# Substitutions in a minibinder designed against TusB

The target was the sulfur relay protein TusB from the Asgard group.

Target sequence: MSHSRVVVDMMKYLIWLSSDCRDLTEIVGALKKGGHEVGILLVQDGTYLADKGCSESKKLKEFGTKLYASKHHVEERGIGNRLTTVVELVDVGKVVDVIMEEYDKVISL

Starting binder sequence: GEDELKRLLKRFVVFDKDDGSGFGPAINFVGEFIEFLRSLSPKDRRLFFKRILKRLAKLVDEDNDEEARKFLRFIILLYEFLN

The predicted pose of the binder on its target:
Amino acid sequence: MSHSRVVVDMMKYLIWLSSDCRDLTEIVGALKKGGHEVGILLVQDGTYLADKGCSESKKLKEFGTKLYASKHHVEERGIGNRLTTVVELVDVGKVVDVIMEEYDKVISL
Amino acid sequence: GEDELKRLLKRFVVFDKDDGSGFGPAINFVGEFIEFLRSLSPKDRRLFFKRILKRLAKLVDEDNDEEARKFLRFIILLYEFLN
Repeated sequence: MSHSRVVVDMMKYLIWLSSDCRDLTEIVGALKKGGHEVGILLVQDGTYLADKGCSESKKLKEFGTKLYASKHHVEERGIGNRLTTVVELVDVGKVVDVIMEEYDKVISL
Repeated sequence: GEDELKRLLKRFVVFDKDDGSGFGPAINFVGEFIEFLRSLSPKDRRLFFKRILKRLAKLVDEDNDEEARKFLRFIILLYEFLN
């Protein structure tokens, strides 16, 4: 029985958040402890996580992960001037690039 | 560690585009993605389909038949649920 356990598989995980103001500390922390790269894409009501009115928004900057938010959903909600951290605003073309090419796995929340 | 990560991942919908199953995690993610697409303007939905067709063409150019086949099935599923 051969073993290949010496290879540590780093993966790039994208957290796709579509629900309002969630605490992502546990999942981000576990993924980073596992040696994985983490990105966070905020869509629909998930964009409220970056709004300064969300109790969890200050943690977002502390994660040190790449952050994206759907430009359409930010504009639709009128929160563009209320974002608590630097977030790359992406159109749907970039969303396709992110989920299909830039990351290995997507976690939908 | 690794065991804690596995327990957390079981609690969430996970899409792994390279898992070899074709549409296992993609079926769960497709529902979320369809809701995302439905929340867009008709113009943005048209731009989305133009963009994914361009990506399919890229996969064909790269002679990446397996990925192109998976991606085509994904497109068909999206069309069915949007139309």

All structures and changes in binding described here were predicted by computation, and none was measured.

## 1. F12Y/V13T/R55K

In the starting binder, F12 lay against target I27, I107 and L109, V13 paired its backbone with target S108, and R55 touched target M100 and formed a salt bridge with E101. The mutant scored above the starting design and became the template, the best design so far. Y12 and T13 kept the packing and backbone pairing, respectively, while K55 bridged to both target D97 and E101. Better charge pairing may have helped, although no substitution was tested alone.

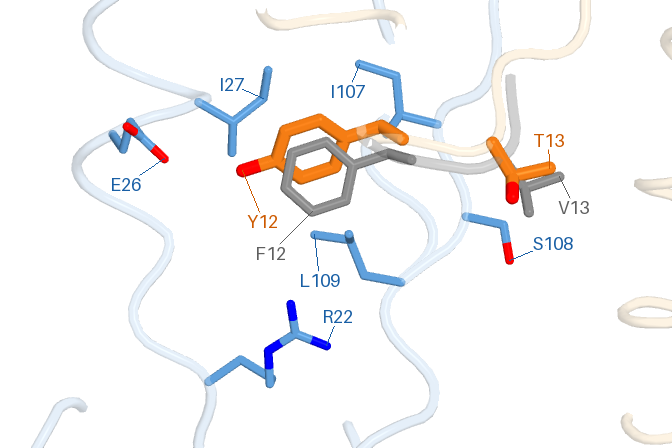
F12Y and V13T beside target I27, I107, S108 and L109, with old side chains in gray, new ones in orange and target residues in blue. Dashes in these pictures mark polar contacts in a single prediction; the text goes by what most predictions agree on, which may be fewer bonds.

## 2. F29M

Binder F29, in a loop, rested on target W16 and V106. Methionine scored above the template and was carried forward. It kept both partners, while binder G24 gained a backbone hydrogen bond to target M100 and binder K17 a salt bridge to target D104. A flexible side chain perhaps let the surrounding loops settle more closely.

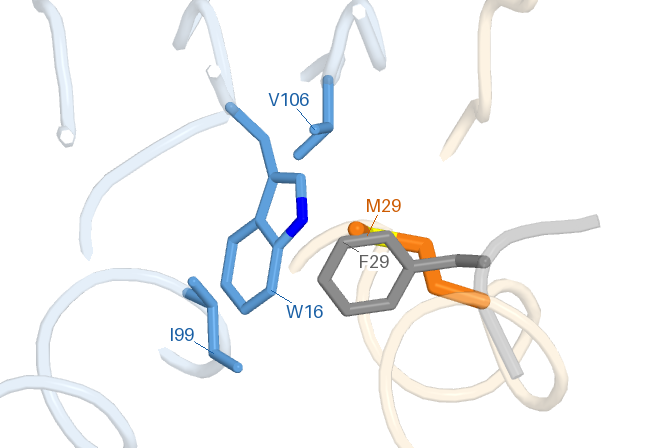
F29M with target W16, I99 and V106.

## 3. L47I

L47, in the binder's third helix, had no consistent contact with the target. This mutant scored below the template. Although I47 reached target V92, the recently gained bonds to target M100 and D104 disappeared. Branching close to the backbone may have disturbed the helix and shifted the binder.

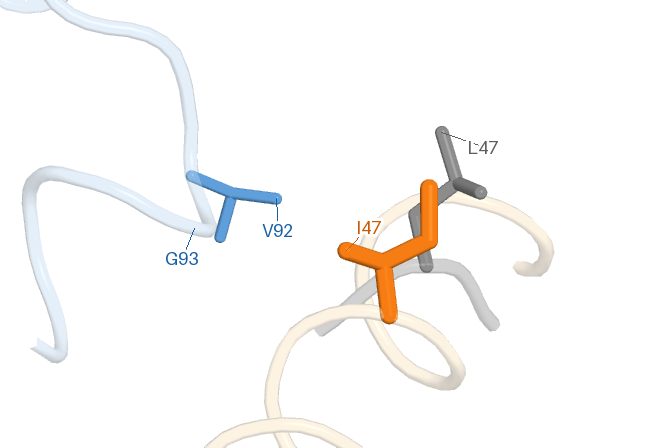
L47I near target V92 and G93.

## 4. K55A

Binder K55 touched target V96 and paired with the acidic D97 and E101. With alanine, the design scored below the template. A55 touched only target M100, and the backbone bond from binder G24 was lost. Removing a polar partner for the acidic patch was the likely cost.

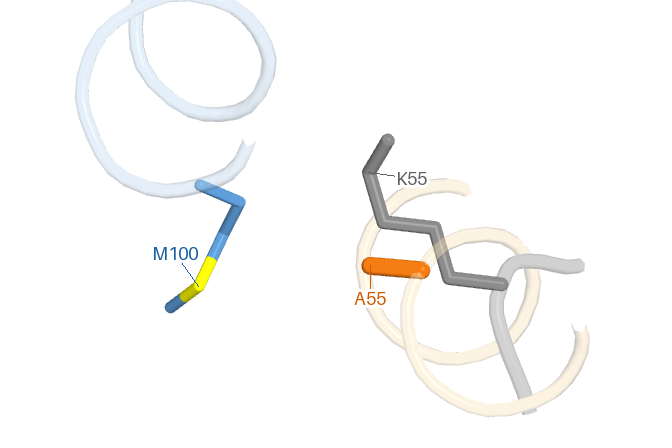
K55A near target M100, with the old binder laid onto the new pose.

## 5. P25N

The binder's loop residue P25 sat against target D104, K105 and V106. The mutant scored below the template. N25 made no lasting contact, and its neighbours G24 and A26 lost their interactions with target M100 and I99, respectively. Proline probably supplied both a packing surface and the rigidity to hold this loop in place.

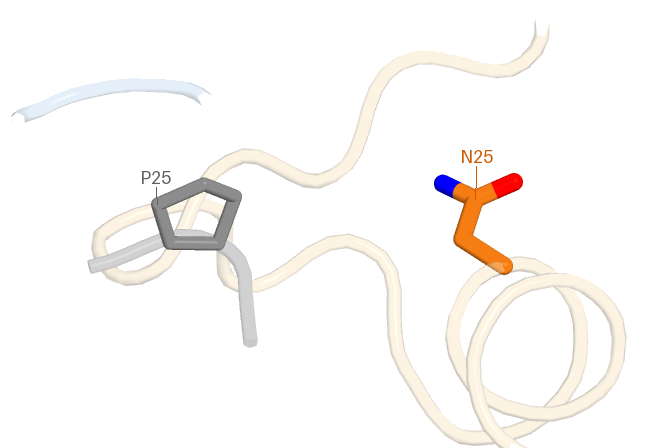
P25N, with the old binder laid onto the new pose and no target residue close enough to be drawn.

## 6. K17A/E32D/F33I

Binder K17 held target D104 through a backbone hydrogen bond and a salt bridge. In the binder's second helix, E32 hydrogen-bonded to target S108 and F33 touched target I99. Together the substitutions scored above the template and were adopted. A17 kept only the backbone bond, D32 retained S108 while adding contact with target W16, and I33 still met I99. The shorter side chains may have fitted more snugly, but their contributions could not be separated.

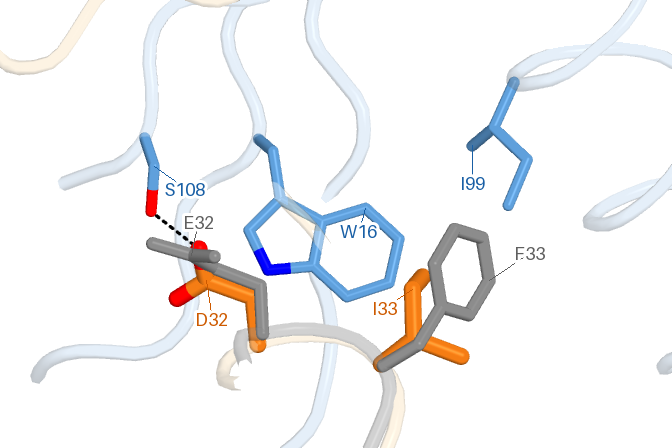
E32D and F33I with target W16, I99 and S108.

## 7. E35D/F36Y/R51K

Binder E35 only grazed target Q44, whereas F36 nestled among target W16, V43, H73 and V95. Binder R51 lay over target G93 and V96 and formed a salt bridge with D97. The mutant scored far below the template. No reliable binding pose emerged, so new contacts could not be assigned. A tyrosine hydroxyl in a largely nonpolar pocket was one plausible cause, though either accompanying substitution could have contributed.

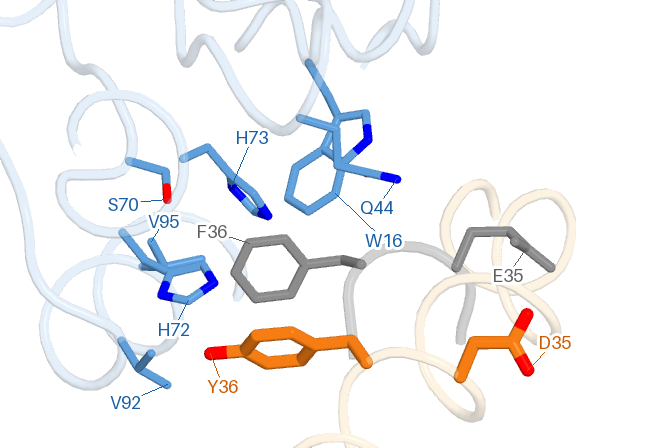
F36Y and E35D near target W16, Q44, H73 and V95, with the mutant laid onto the template's pose.

## 8. L8M/F71D

L8, in the binder's first helix, contacted target E26 and I27, and F71, in the fourth, contacted target M100. The pair scored below the template. M8 kept its partners and added target A30, but D71 no longer engaged the target. Replacing an aromatic ring with a charge beside the nonpolar M100 seemed the likelier liability.

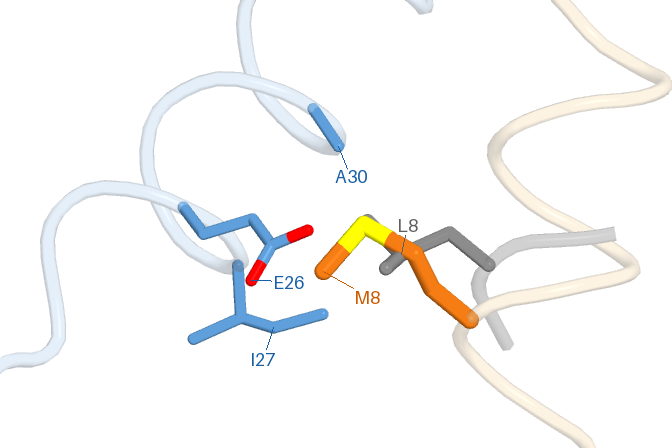
L8M beside target E26, I27 and A30.

## 9. T13H

Binder T13 was hydrogen-bonded to target S108, backbone to backbone. Histidine scored below the template. That bond survived, but nearby binder V14 and D16 lost their packing on target I107 and K105, respectively. Threonine and the original valine both favor an extended backbone, which may have kept this segment aligned with the target strand.

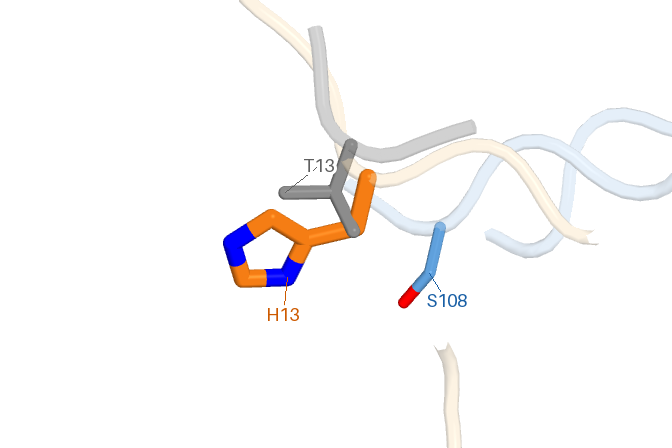
T13H next to target S108.

## 10. L8F

Binder L8, lying on target E26 and I27, was replaced by phenylalanine. The mutant scored level with the template and was not retained. F8 additionally reached target A30, and binder L9 picked up target L31. The site evidently had room for a ring without rewarding it.

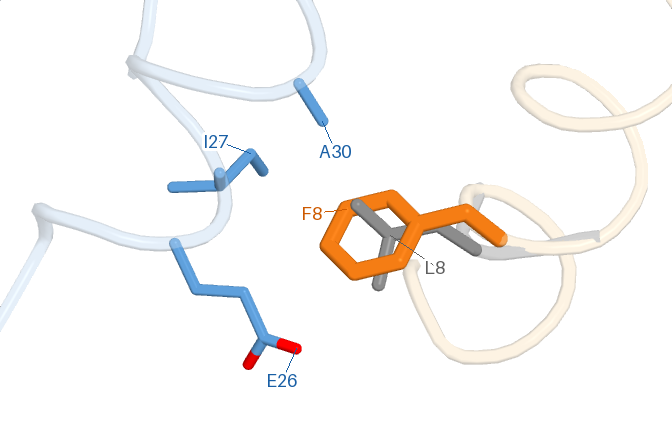
L8F beside target E26, I27 and A30.

## 11. L9F

Binder L9 leaned on target Y13. Enlarging it gave a design that scored below the template. F9 kept Y13 and added target L31, so the contacts did not explain the decline.

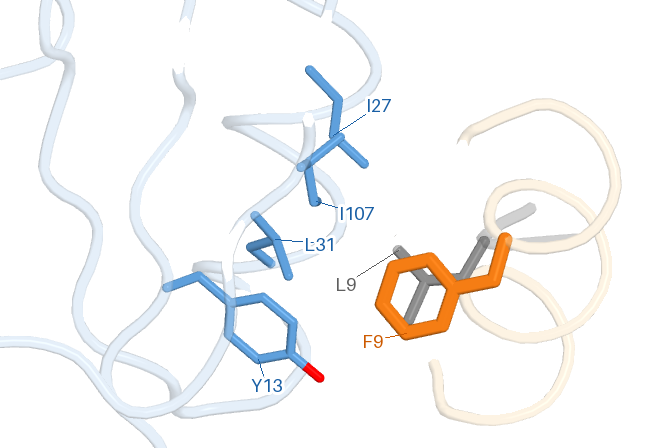
L9F among target Y13, I27, L31 and I107.

## 12. L8I

Isoleucine was placed at binder position 8, where leucine met target E26 and I27. It scored about the same as the template, which was kept. I8 traded I27 for target A30, binder Y12 gained a hydrogen bond to target E26, and binder L9 left target Y13. The position appeared tolerant of different hydrophobic shapes.

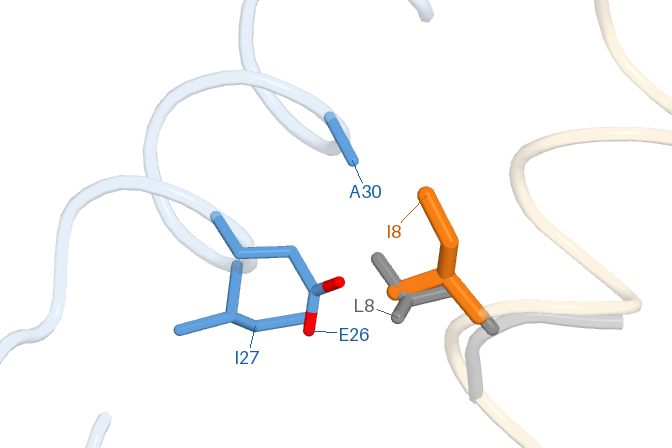
L8I beside target E26, I27 and A30.

## 13. K55N

Binder K55 lay along target V96, D97 and E101, with salt bridges to both acids. The mutant scored on a par with the template, and lysine stayed. N55 touched target M100 and hydrogen-bonded to E101, which also gained a salt bridge from binder K58. These replacements could explain why asparagine was tolerated where alanine was not.

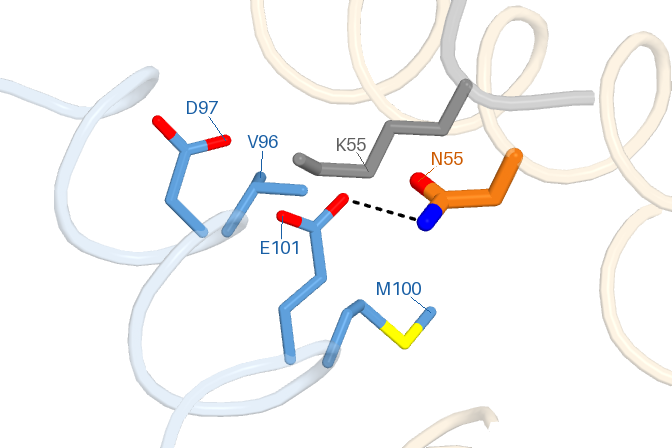
K55N with target V96, D97, M100 and E101.

## 14. L5P/F36K/S41T

Binder L5 covered target A30 and L31, F36 filled the pocket of target W16, V43, H73 and V95, and S41 brushed target H72. This combination scored far below the template. The complex could not be modelled with confidence. Proline could have disrupted the first helix, and lysine would have brought a charge into a mostly hydrophobic site; either might have sufficed.

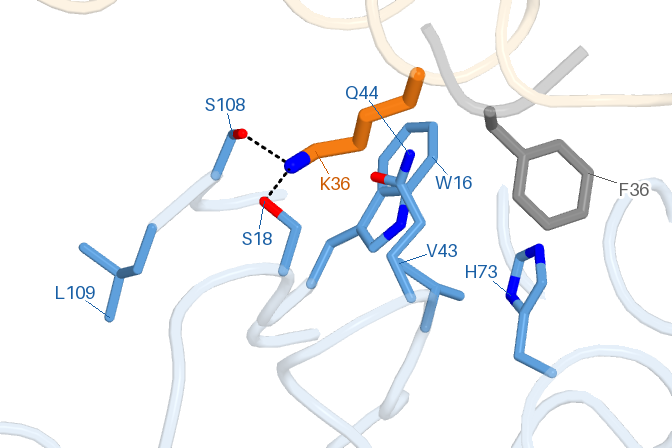
F36K with target W16, V43, Q44 and H73.

## 15. Y12W/I33Y/F36T

Binder Y12 contacted target I27, I107 and L109, I33 contacted target I99, and F36 occupied the pocket beside target W16. The mutant scored far below the template, and its placement on the target was uncertain. Threonine probably left the pocket underfilled, while the larger residues at 12 and 33 may have crowded their sites. F36 was the position common to mutants 7, 14 and 15, which implicated it without isolating it.

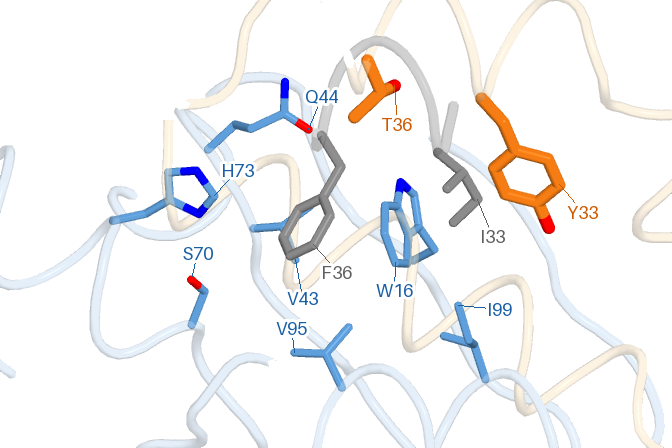
F36T and I33Y near target W16, V43, H73, V95 and I99, with the mutant laid onto the template's pose.

## 16. E35N/I52L

Binder E35 made only marginal contact with target Q44, while I52, in the third helix, touched target V96 and M100. Scoring above the template, this mutant replaced it. N35 remained peripheral, L52 kept only V96, and binder L47 now reached target V92. The contacts offered little explanation, although leucine's greater preference for helices or the removal of a negative charge may have helped.

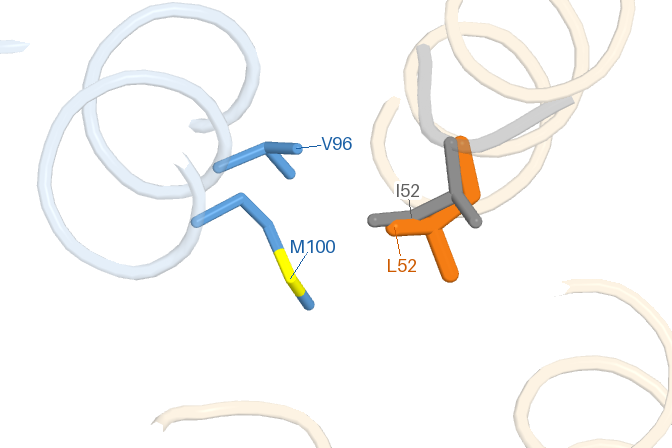
I52L near target V96 and M100.

## 17. L5Q/D32E/F48W

Binder L5 rested on target A30 and L31, D32 hydrogen-bonded to target S108, and F48 lay on target V92 and V96. The result scored below the template. Q5 exchanged its packing for hydrogen bonds to target H36 and the A30 backbone. E32 and W48 kept their partners and reached target W16 and I99, respectively, but binder L47 lost V92. Lost hydrophobic packing may have outweighed the additions.

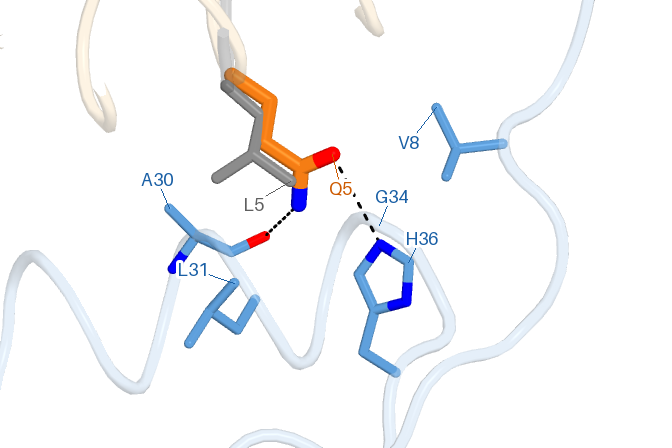
L5Q near target A30, L31 and H36.

## 18. L8S/M29Y/L47P

Binder L8 touched target E26 and I27, M29 touched target W16 and V106, and L47 touched target V92. The mutant scored far below the template. S8 and P47 were almost out of contact, Y29 retained only V106, and binder T13 lost its backbone bond to target S108. Reduced packing and a proline within the third helix probably combined to loosen the interface.

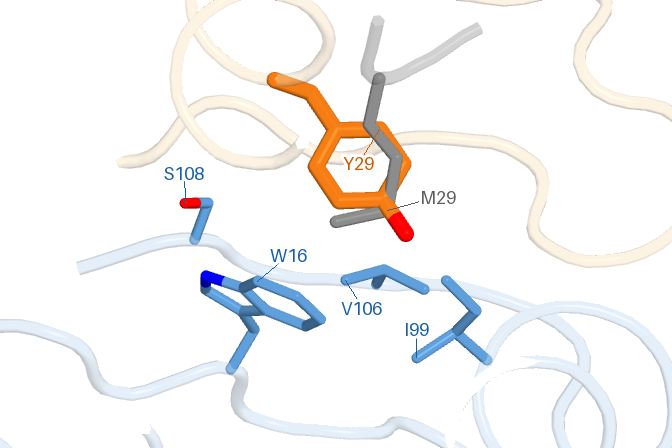
M29Y with target W16, I99, V106 and S108.

## The final design

Mutant 16 was the best design overall. It scored far above the starting binder and had a confidently predicted interface, having accumulated F12Y/V13T/K17A/F29M/E32D/F33I/E35N/I52L/R55K.

Final binder sequence: GEDELKRLLKRYTVFDADDGSGFGPAINMVGDIINFLRSLSPKDRRLFFKRLLKKLAKLVDEDNDEEARKFLRFIILLYEFLN

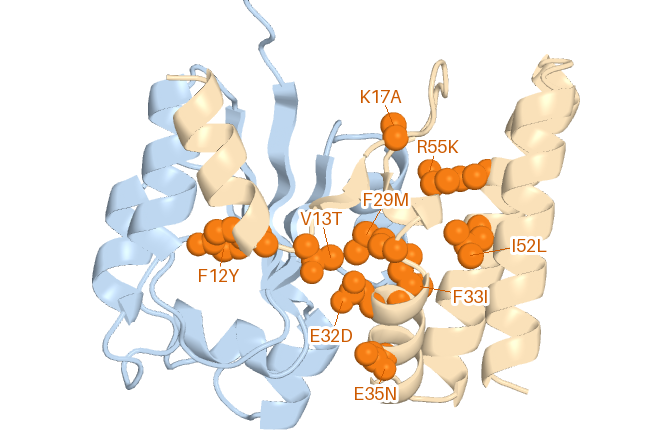
The final complex, with the target in pale blue, the binder in pale orange and side chains that differ from the start as orange spheres.

## What the predictions favored

The predictions favored a binder that paired its backbone with the target strand at V106 and S108 while covering the hydrophobic surfaces on either side. Along that strand, the best design used an extended segment with T13 and F15, flanked by an aromatic residue at 12 on target I27, I107 and L109. Proline was preferred over asparagine at binder position 25, and methionine over phenylalanine at 29, against target W16 and V106.

Binder F36, in the pocket of target W16, V43, H73 and V95, appeared safest left alone, although it was only ever replaced alongside other residues. Binder L47, F48, L52, F71 and F74 provided nonpolar cover for target V92, V96 and M100. Beside them, target D97 and E101 were best met by basic or hydrogen-bonding side chains, supplied by binder R51 and K55. On the target helix bearing I27 and A30, the models accepted leucine, isoleucine or phenylalanine at binder position 8, but preferred leucine to phenylalanine at 9.

The predictions argued against alanine at binder position 55, histidine at 13 and isoleucine at 47. On the weaker evidence of combined substitutions, they also disfavored prolines within helices and polar or charged residues at hydrophobic contacts. Additional contacts alone did not reliably improve predicted binding.